Engineer: The target is a TIM barrel protein from Eubacteriales, possibly a single domain of it.

Target sequence: MKESIHRYFKIGTIQWMSYPGVPVLDTLRKLASDDFFDAIELSQIQNSVERAQAKKLLEQANVTVCYGAQPRLLGPGLNPKALDESEREQAERTLLEAVDEAEYLGAGGIVFLAGKWEAETKEQTYIQLLKTTRKVCSYAAKKGMFVEL

Starting binder: DDTDDDDGITITIIREISLPGRPPRVYVPINKDDGEIFFLFVFPPPGMSNSEIRSILRAHLRR

Co-folded model of the target and the binder:
Amino acid sequence: MKESIHRYFKIGTIQWMSYPGVPVLDTLRKLASDDFFDAIELSQIQNSVERAQAKKLLEQANVTVCYGAQPRLLGPGLNPKALDESEREQAERTLLEAVDEAEYLGAGGIVFLAGKWEAETKEQTYIQLLKTTRKVCSYAAKKGMFVEL
Amino acid sequence: DDTDDDDGITITIIREISLPGRPPRVYVPINKDDGEIFFLFVFPPPGMSNSEIRSILRAHLRR
Repeated sequence: MKESIHRYFKIGTIQWMSYPGVPVLDTLRKLASDDFFDAIELSQIQNSVERAQAKKLLEQANVTVCYGAQPRLLGPGLNPKALDESEREQAERTLLEAVDEAEYLGAGGIVFLAGKWEAETKEQTYIQLLKTTRKVCSYAAKKGMFVEL
Repeated sequence: DDTDDDDGITITIIREISLPGRPPRVYVPINKDDGEIFFLFVFPPPGMSNSEIRSILRAHLRR
């Protein structure tokens, strides 16, 4: 029953998990041409030519664009709640870059996961996470964008 | 999360923490018993339960 599910809610999928091993643009062409998906979540596209092509494709498909920043953190092992200030700041800078890329691609905001915490250092890591989150939210707010955890 | 297994299809529901006034987004990884995994997310209306989301998705996935 083709139209019934969209009566109830919008549906999306995650670009980098949809077709494992398939390049980003090829995956986007498949997802954007599939009328089942109302939304597509993207993450970092390092090649600027590919990023520009992705932006055009998403605009032409008129899909809702979401941005997941978690791969930007996990790939290089960055921790937004690191007790070391230099390590925390590196994660923060990466998340600010994610906000910029999300804006370029047409997303309304970014999402990232806080990760697991150790019971012994929970209070200190919570303080660090708040520091990072406040700065990322302030930056996104200047652009009219949201941040989700 | 909330996990269900029926007819060899496992539907897991993971709710994100949403900002006030924004539509909630729900991640729904779907595992089939042949090893195939679908990574979906949905924007349900306010108040729709995990059971309702699962029922709607199963009805669409039924063969």

Analyst: Every structure and binding effect here is a computational prediction, not a measurement.

Engineer: Would you keep or drop the binder mutant Pro45Ile?

Analyst: Drop it; predicted binding suffers. The binder's Pro45 sits in a loop and only grazes the target's Tyr8 and Phe9, yet the mutant cannot be placed reliably on the target. Proline restricts the backbone, so it may matter more for loop shape than for contact.

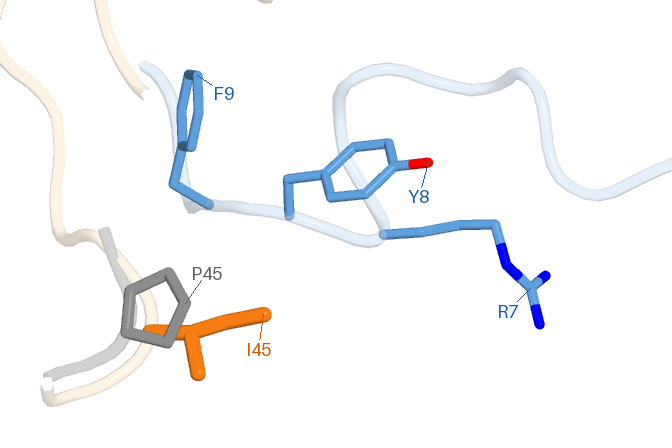
Pro45Ile near the target's Tyr8 and Phe9, with the old side chain gray, the new one orange and target residues blue. The close-ups each come from a single predicted structure, whose polar contacts are dashed; the discussion ignores those that don't recur across predictions.

Engineer: True or false: Arg25Phe+Val42Thr would outperform the parent.

Analyst: False, it is predicted to underperform, with no dependable bound structure. On the binder's third strand, Arg25 forms a salt bridge with the target's Glu41, which phenylalanine cannot do. On the fourth, Val42 rests against the target's Phe9 and Ile11, where threonine would introduce a polar hydroxyl. Either change could be responsible.

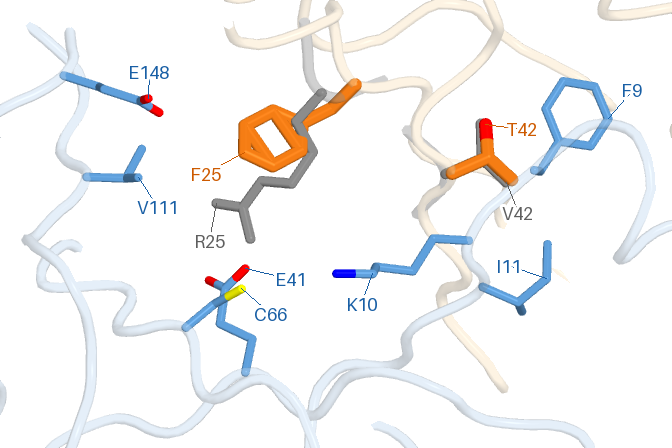
Arg25Phe+Val42Thr with the target's Phe9, Ile11 and Glu41.

Engineer: How would Arg22Lys+Pro29Leu change engagement with the target?

Analyst: It greatly strengthens predicted engagement, and this mutant becomes the parent. The local contacts don't explain why: loop residue 22 goes from leaning on the target's Phe146 to just brushing it, and position 29 has no consistent partner before or after.

Elsewhere, the binder's Arg15 gains a hydrogen bond to the backbone of the target's Phe112 and contact with Leu113. The binder's Ile17 meets the target's Val111, and its Glu16 no longer lies near the target's like-charged Glu148. Removing a proline from the third strand may let the sheet settle differently, but neither substitution is tested alone.

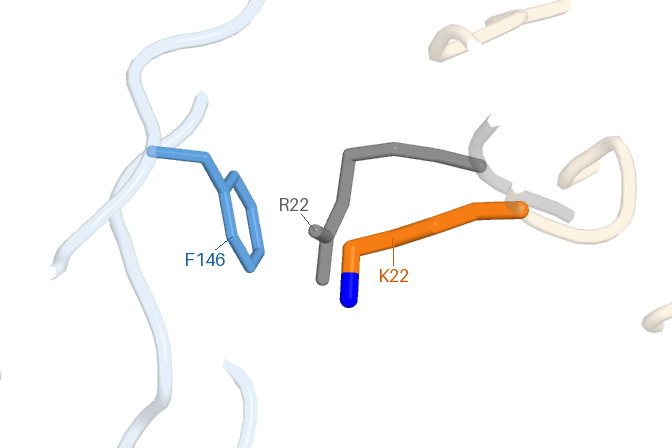
Arg22Lys beside the target's Phe146.

Engineer: Is Pro45Ala one to keep or drop?

Analyst: Drop it; predicted binding suffers badly, and the docking becomes uncertain. In this parent the proline only skims the target's Tyr8. Since both a small and a bulky replacement fare poorly, the ring's hold on the backbone is a likelier explanation than size.

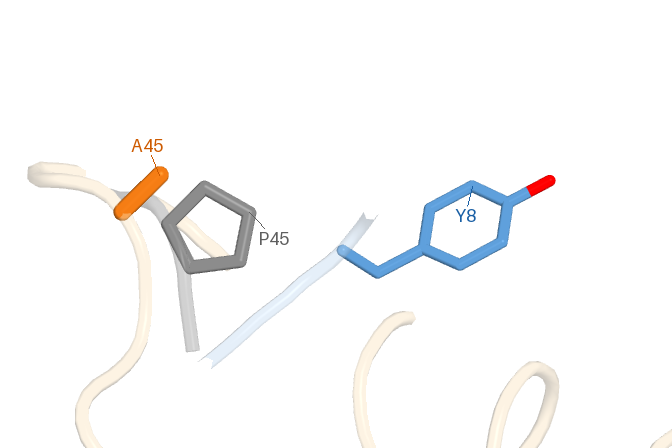
Pro45Ala next to the target's Tyr8.

Engineer: True or false: Met48Trp would beat the parent.

Analyst: False, it is expected to fall far short. The binder's Met48 lies in a loop against the target's Phe9, and with tryptophan no trustworthy complex emerges. A flexible methionine can mold itself to an aromatic ring, whereas a large, rigid indole may not fit.

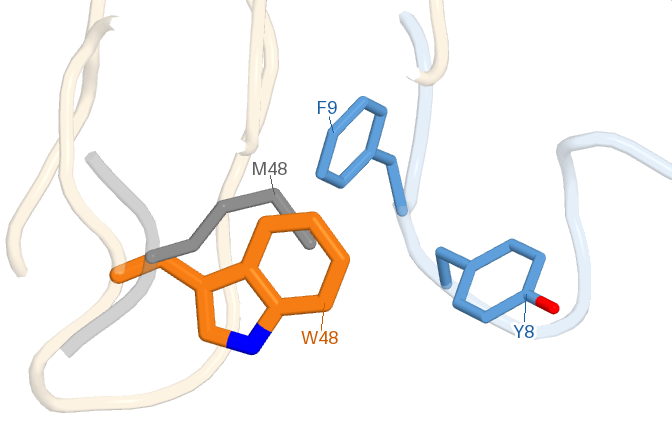
Met48Trp with the target's Tyr8 and Phe9.

Engineer: What would Arg25Met+Leu57Gln do to engagement?

Analyst: It sharply weakens predicted engagement, leaving the binder's position unresolved. Here Arg25 lies against the target's Cys66, while Leu57, in the binder's helix, helps cover the target's Phe9. Methionine removes a charge and glutamine puts a polar amide into a greasy cluster; their effects can't be separated.

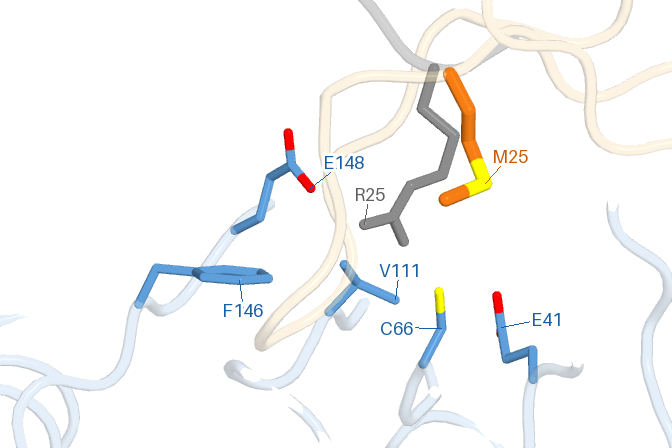
Arg25Met laid onto the earlier design's pose, near the target's Glu41, Cys66 and Glu148.

Engineer: Would you keep or drop Phe39His?

Analyst: Keep it; predicted binding improves, so it joins the parent. On the binder's fourth strand, either residue makes a backbone hydrogen bond to the target's Thr13 and touches Met17. The unchanged contacts don't account for the gain, though a smaller, more polar ring may suit this spot better.

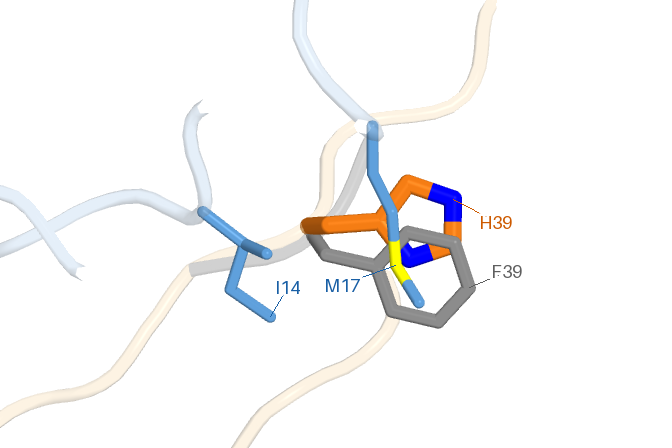
Phe39His beside the target's Ile14 and Met17.

Engineer: True or false: Met48Ile+Ile56Met would bind better than the parent.

Analyst: False, it is predicted to do much worse and has no convincing placement. The binder's Met48 contacts the target's Phe9, and Ile56, in the binder's helix, nestles among the target's Ile5, Tyr8 and Phe9. Swapping them preserves hydrophobic character, which suggests that shape matters at one or both positions.

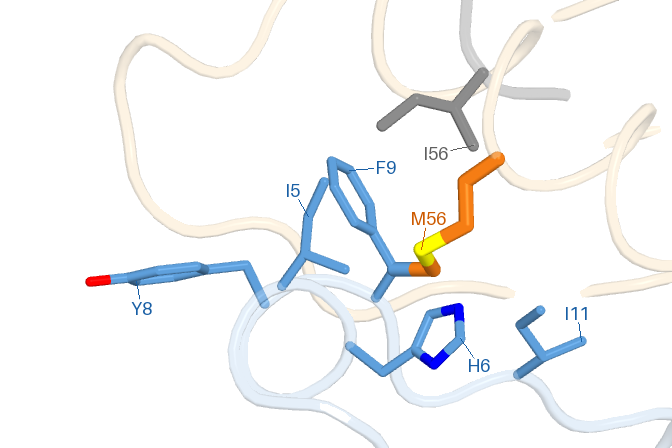
Ile56Met among the target's Ile5, Tyr8 and Phe9.

Engineer: How would Arg25Asn+Ile56Phe affect engagement?

Analyst: It weakens modelled engagement severely, with no reliable bound arrangement. In this parent, Arg25 both pairs with the target's Glu41 and touches Cys66. Asparagine is shorter and neutral, so cannot make that salt bridge. Phenylalanine might also crowd the target's Ile5, Tyr8 and Phe9, where Ile56 fits.

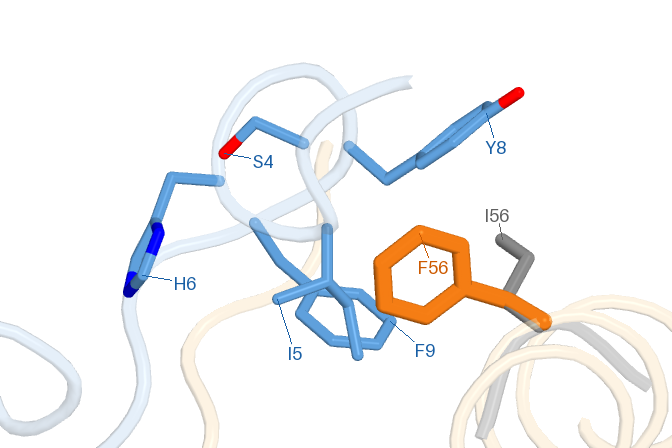
Ile56Phe laid onto the earlier design's pose, by the target's Ile5, Tyr8 and Phe9.

Engineer: Keep or drop Leu40Phe+Ile53Val?

Analyst: Drop it; predicted binding declines. The binder's Leu40, on the fourth strand, lightly touches the target's Ile11, Gly12, Thr13 and Phe37, while phenylalanine presses against Phe36 and Phe37. Helix position 53 still reaches the target's Phe9 as valine, and the binder's Arg25 gains a salt bridge to the target's Glu148. These contacts don't explain the decline, and they show that added contact need not mean a better design.

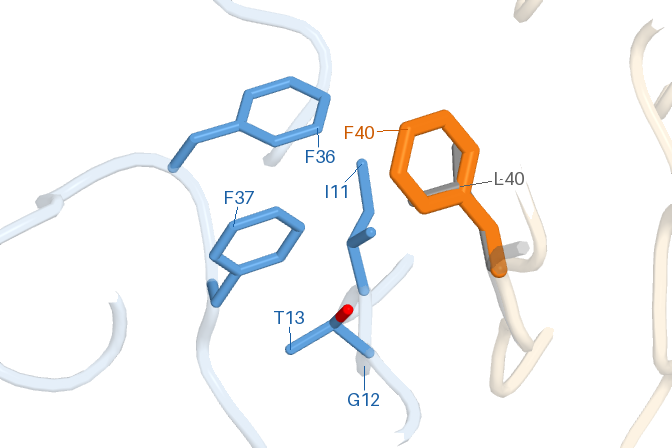
Leu40Phe near the target's Ile11, Phe36 and Phe37.

Engineer: True or false: Leu19Val+Val42Leu would outdo the parent.

Analyst: False, it is expected to trail far behind, and its binding mode is unclear. The binder's loop residue Leu19 rests on the target's Phe146 and Glu148, and Val42 on its Phe9. Valine may be too short at 19, or leucine, with its different branching and weaker strand preference, may fit poorly at 42.

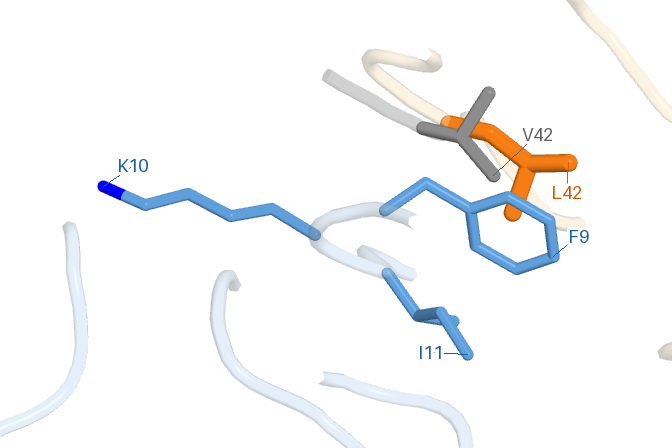
Val42Leu beside the target's Phe9, Lys10 and Ile11.

Engineer: How would engagement respond to Arg25Phe+Ile56Met?

Analyst: It is predicted to weaken greatly, with no credible docking. Phenylalanine gives up Arg25's salt bridge to the target's Glu41, and methionine replaces Ile56's branched shape against the target's Ile5, Tyr8 and Phe9. Both substitutions appear in earlier losing pairs, so both are suspect, but neither is isolated.

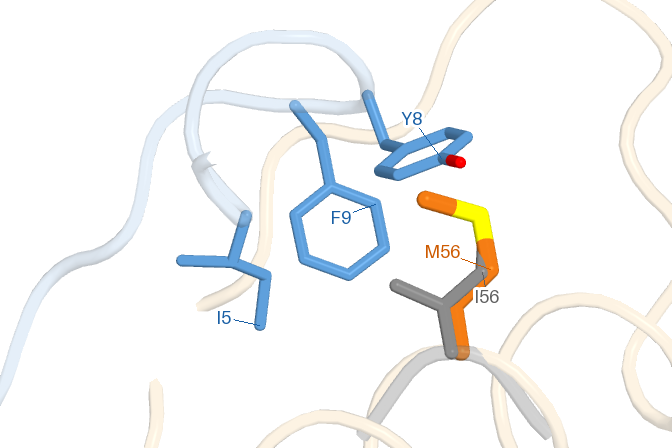
Ile56Met laid onto the earlier design's pose, with the target's Ile5, Tyr8 and Phe9.

Engineer: Would you keep Tyr27Thr+Val42Lys or drop it?

Analyst: Drop it; predicted binding falls steeply, and the complex becomes doubtful. Tyr27, on the binder's third strand, lies against the target's Ile14 and Glu41 and hydrogen-bonds to that glutamate. Threonine keeps a hydroxyl but probably lacks the reach. Lysine at 42 also brings a charge to where valine meets the target's Phe9.

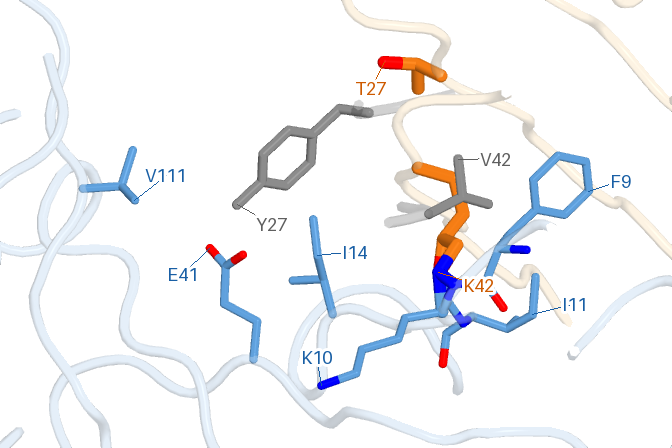
Tyr27Thr+Val42Lys with the target's Phe9, Ile14 and Glu41.

Engineer: True or false: Met48Gln+Ile56Val would surpass the parent.

Analyst: False, it is predicted to be far weaker and cannot be positioned with confidence. Glutamine is about as long as Met48 but offers the target's Phe9 a polar tip. Valine shortens Ile56, perhaps leaving a gap beside the target's Ile5, Tyr8 and Phe9. Both could erode the same hydrophobic cluster.

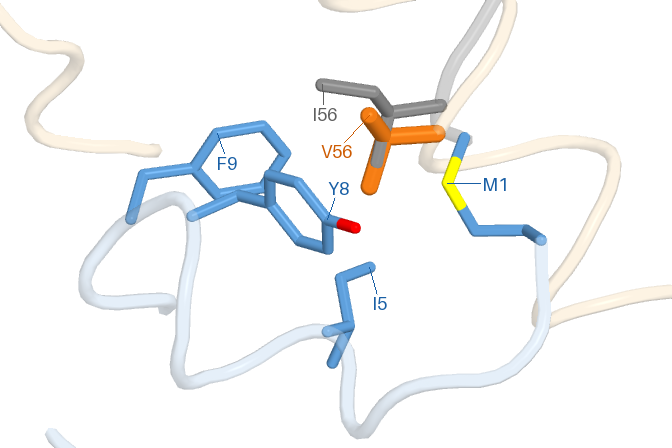
Ile56Val near the target's Ile5, Tyr8 and Phe9.

Engineer: How would Leu19Ile+Phe41Ile change engagement?

Analyst: It strengthens predicted engagement, giving a new parent. The binder's Ile19 keeps the target's Phe146 but lets go of Glu148. On the fourth strand, Ile41 retains the backbone hydrogen bond to the target's Gly12 and contact with Gly12, Thr13, Ile14 and Glu41, while releasing Ala39 and Cys66.

The binder's Phe43 now reaches that cysteine, and its Lys22 settles onto the target's Phe146. Isoleucine favors strands and may leave room for Phe43, but the credit belongs to the pair of substitutions.

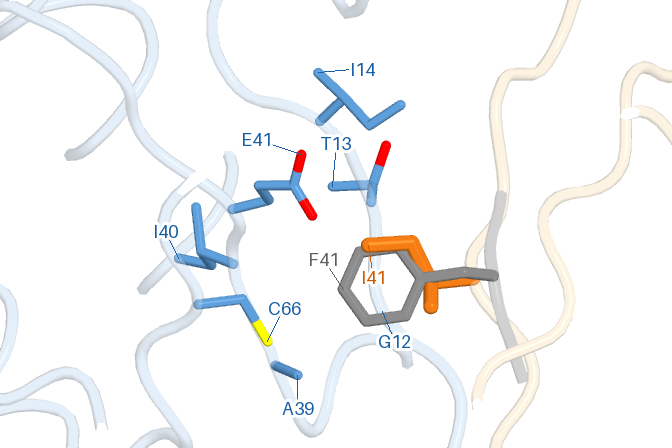
Phe41Ile among the target's Gly12, Thr13, Ile14, Ala39, Glu41 and Cys66.

Engineer: Do you keep or drop Arg15Leu+His39Ile?

Analyst: Drop it; predicted binding suffers heavily. On the binder's second strand, Leu15 still touches the target's Leu113 but loses arginine's hydrogen bond to the Phe112 backbone. Ile39 keeps histidine's links to the target's Thr13 and Met17 and adds Ile14.

The binder's Ile19 gains contact with the target's Glu148 and its Arg25 a salt bridge to it, while its Phe43 leaves the target's Cys66. The lost hydrogen bond is a plausible cause, though position 39 may contribute.

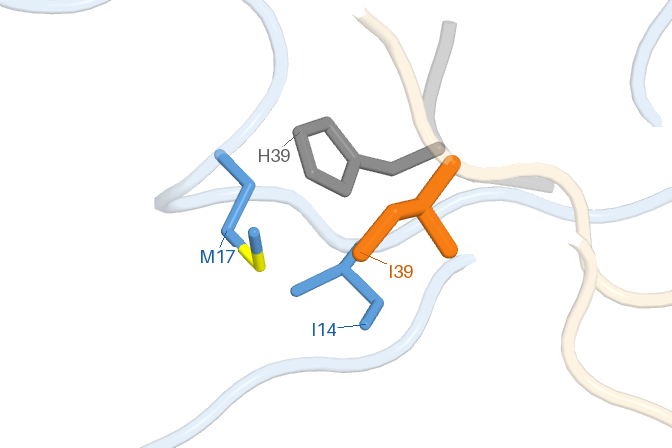
His39Ile beside the target's Ile14 and Met17.

Engineer: True or false: Phe43Tyr+His60Leu would outperform the parent.

Analyst: False, it is expected to underperform by a wide margin, with no dependable placement. The binder's Phe43 pairs backbones with the target's Lys10 and lies against Lys10, Ala39 and Cys66, where tyrosine's hydroxyl may lack room. His60, in the binder's helix, meets the target's Ile5 and Phe36, and leucine removes its flat, polar ring. Either could be at fault.

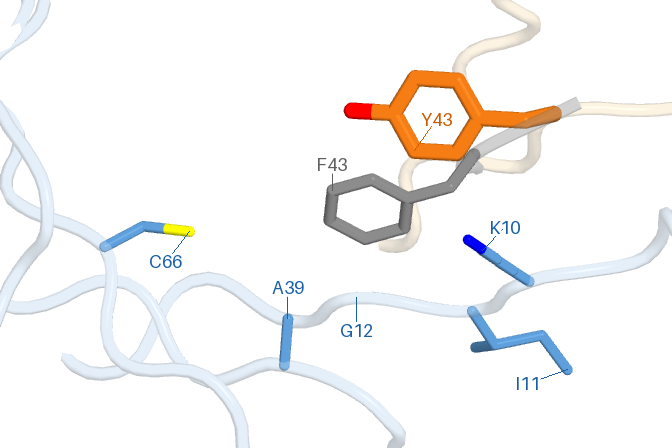
Phe43Tyr with the target's Lys10, Ala39 and Cys66.

Engineer: What does Leu57Trp do to engagement?

Analyst: It leaves predicted engagement about unchanged, so the parent stays. The binder's Leu57 touches the target's Phe9, and tryptophan extends to Ile5, Ile11 and Phe36 as well. There seems to be room for bulk here, but the wider contact brings no clear benefit.

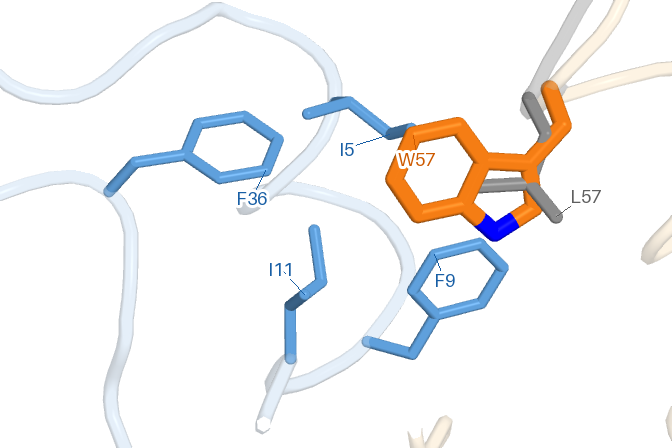
Leu57Trp among the target's Ile5, Phe9, Ile11 and Phe36.

Engineer: Which design is best overall?

Analyst: The one carrying Leu19Ile+Arg22Lys+Pro29Leu+Phe39His+Phe41Ile. Its interface is modelled with confidence, and it is predicted to bind far better than the starting design.

Final binder: DDTDDDDGITITIIREISIPGKPPRVYVLINKDDGEIFHLIVFPPPGMSNSEIRSILRAHLRR

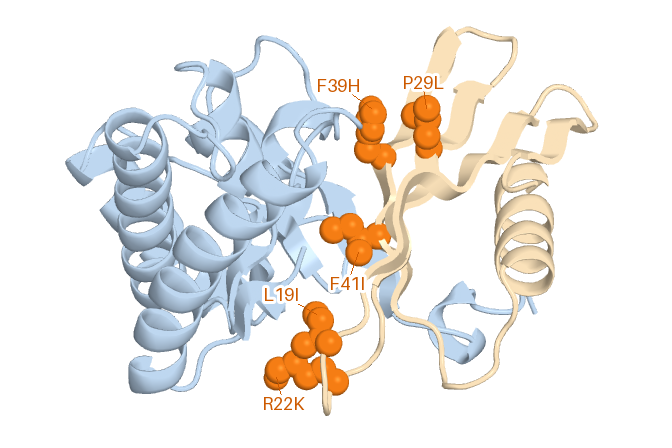
The whole final complex, with the target pale blue, the binder pale orange and side chains that differ from the start as orange spheres.

Engineer: What does this target want from a binder?

Analyst: The predictions favor a strand that runs along the target's Lys10 to Thr13, held by backbone hydrogen bonds from binder positions 39, 41 and 43. Histidine, isoleucine and phenylalanine, respectively, fill those positions in the best design.

They also favor a closely fitted hydrophobic cover for the target's Phe9, made by the binder's Val42, Met48, Ile53, Ile56 and Leu57, with Ile56 and His60 extending it to the target's Ile5. Position 57 tolerates tryptophan, but the other mutants in this cluster all lose ground.

Across the binder's sheet, they favor long side chains with polar ends: Arg15 for the target's Phe112 backbone, Tyr27 for its Glu41, and Arg25 by its Cys66, although that arginine's salt bridges come and go. The binder's Ile17 covers the target's Val111, and its Ile19 and Lys22 meet the target's Phe146.

The predictions argue against replacing Pro45 or putting tryptophan at 48, both tested alone. More tentatively, since the evidence comes from paired substitutions, they argue against removing Arg15 or Arg25, reshaping Val42 or Ile56, and placing polar groups against the target's Phe9.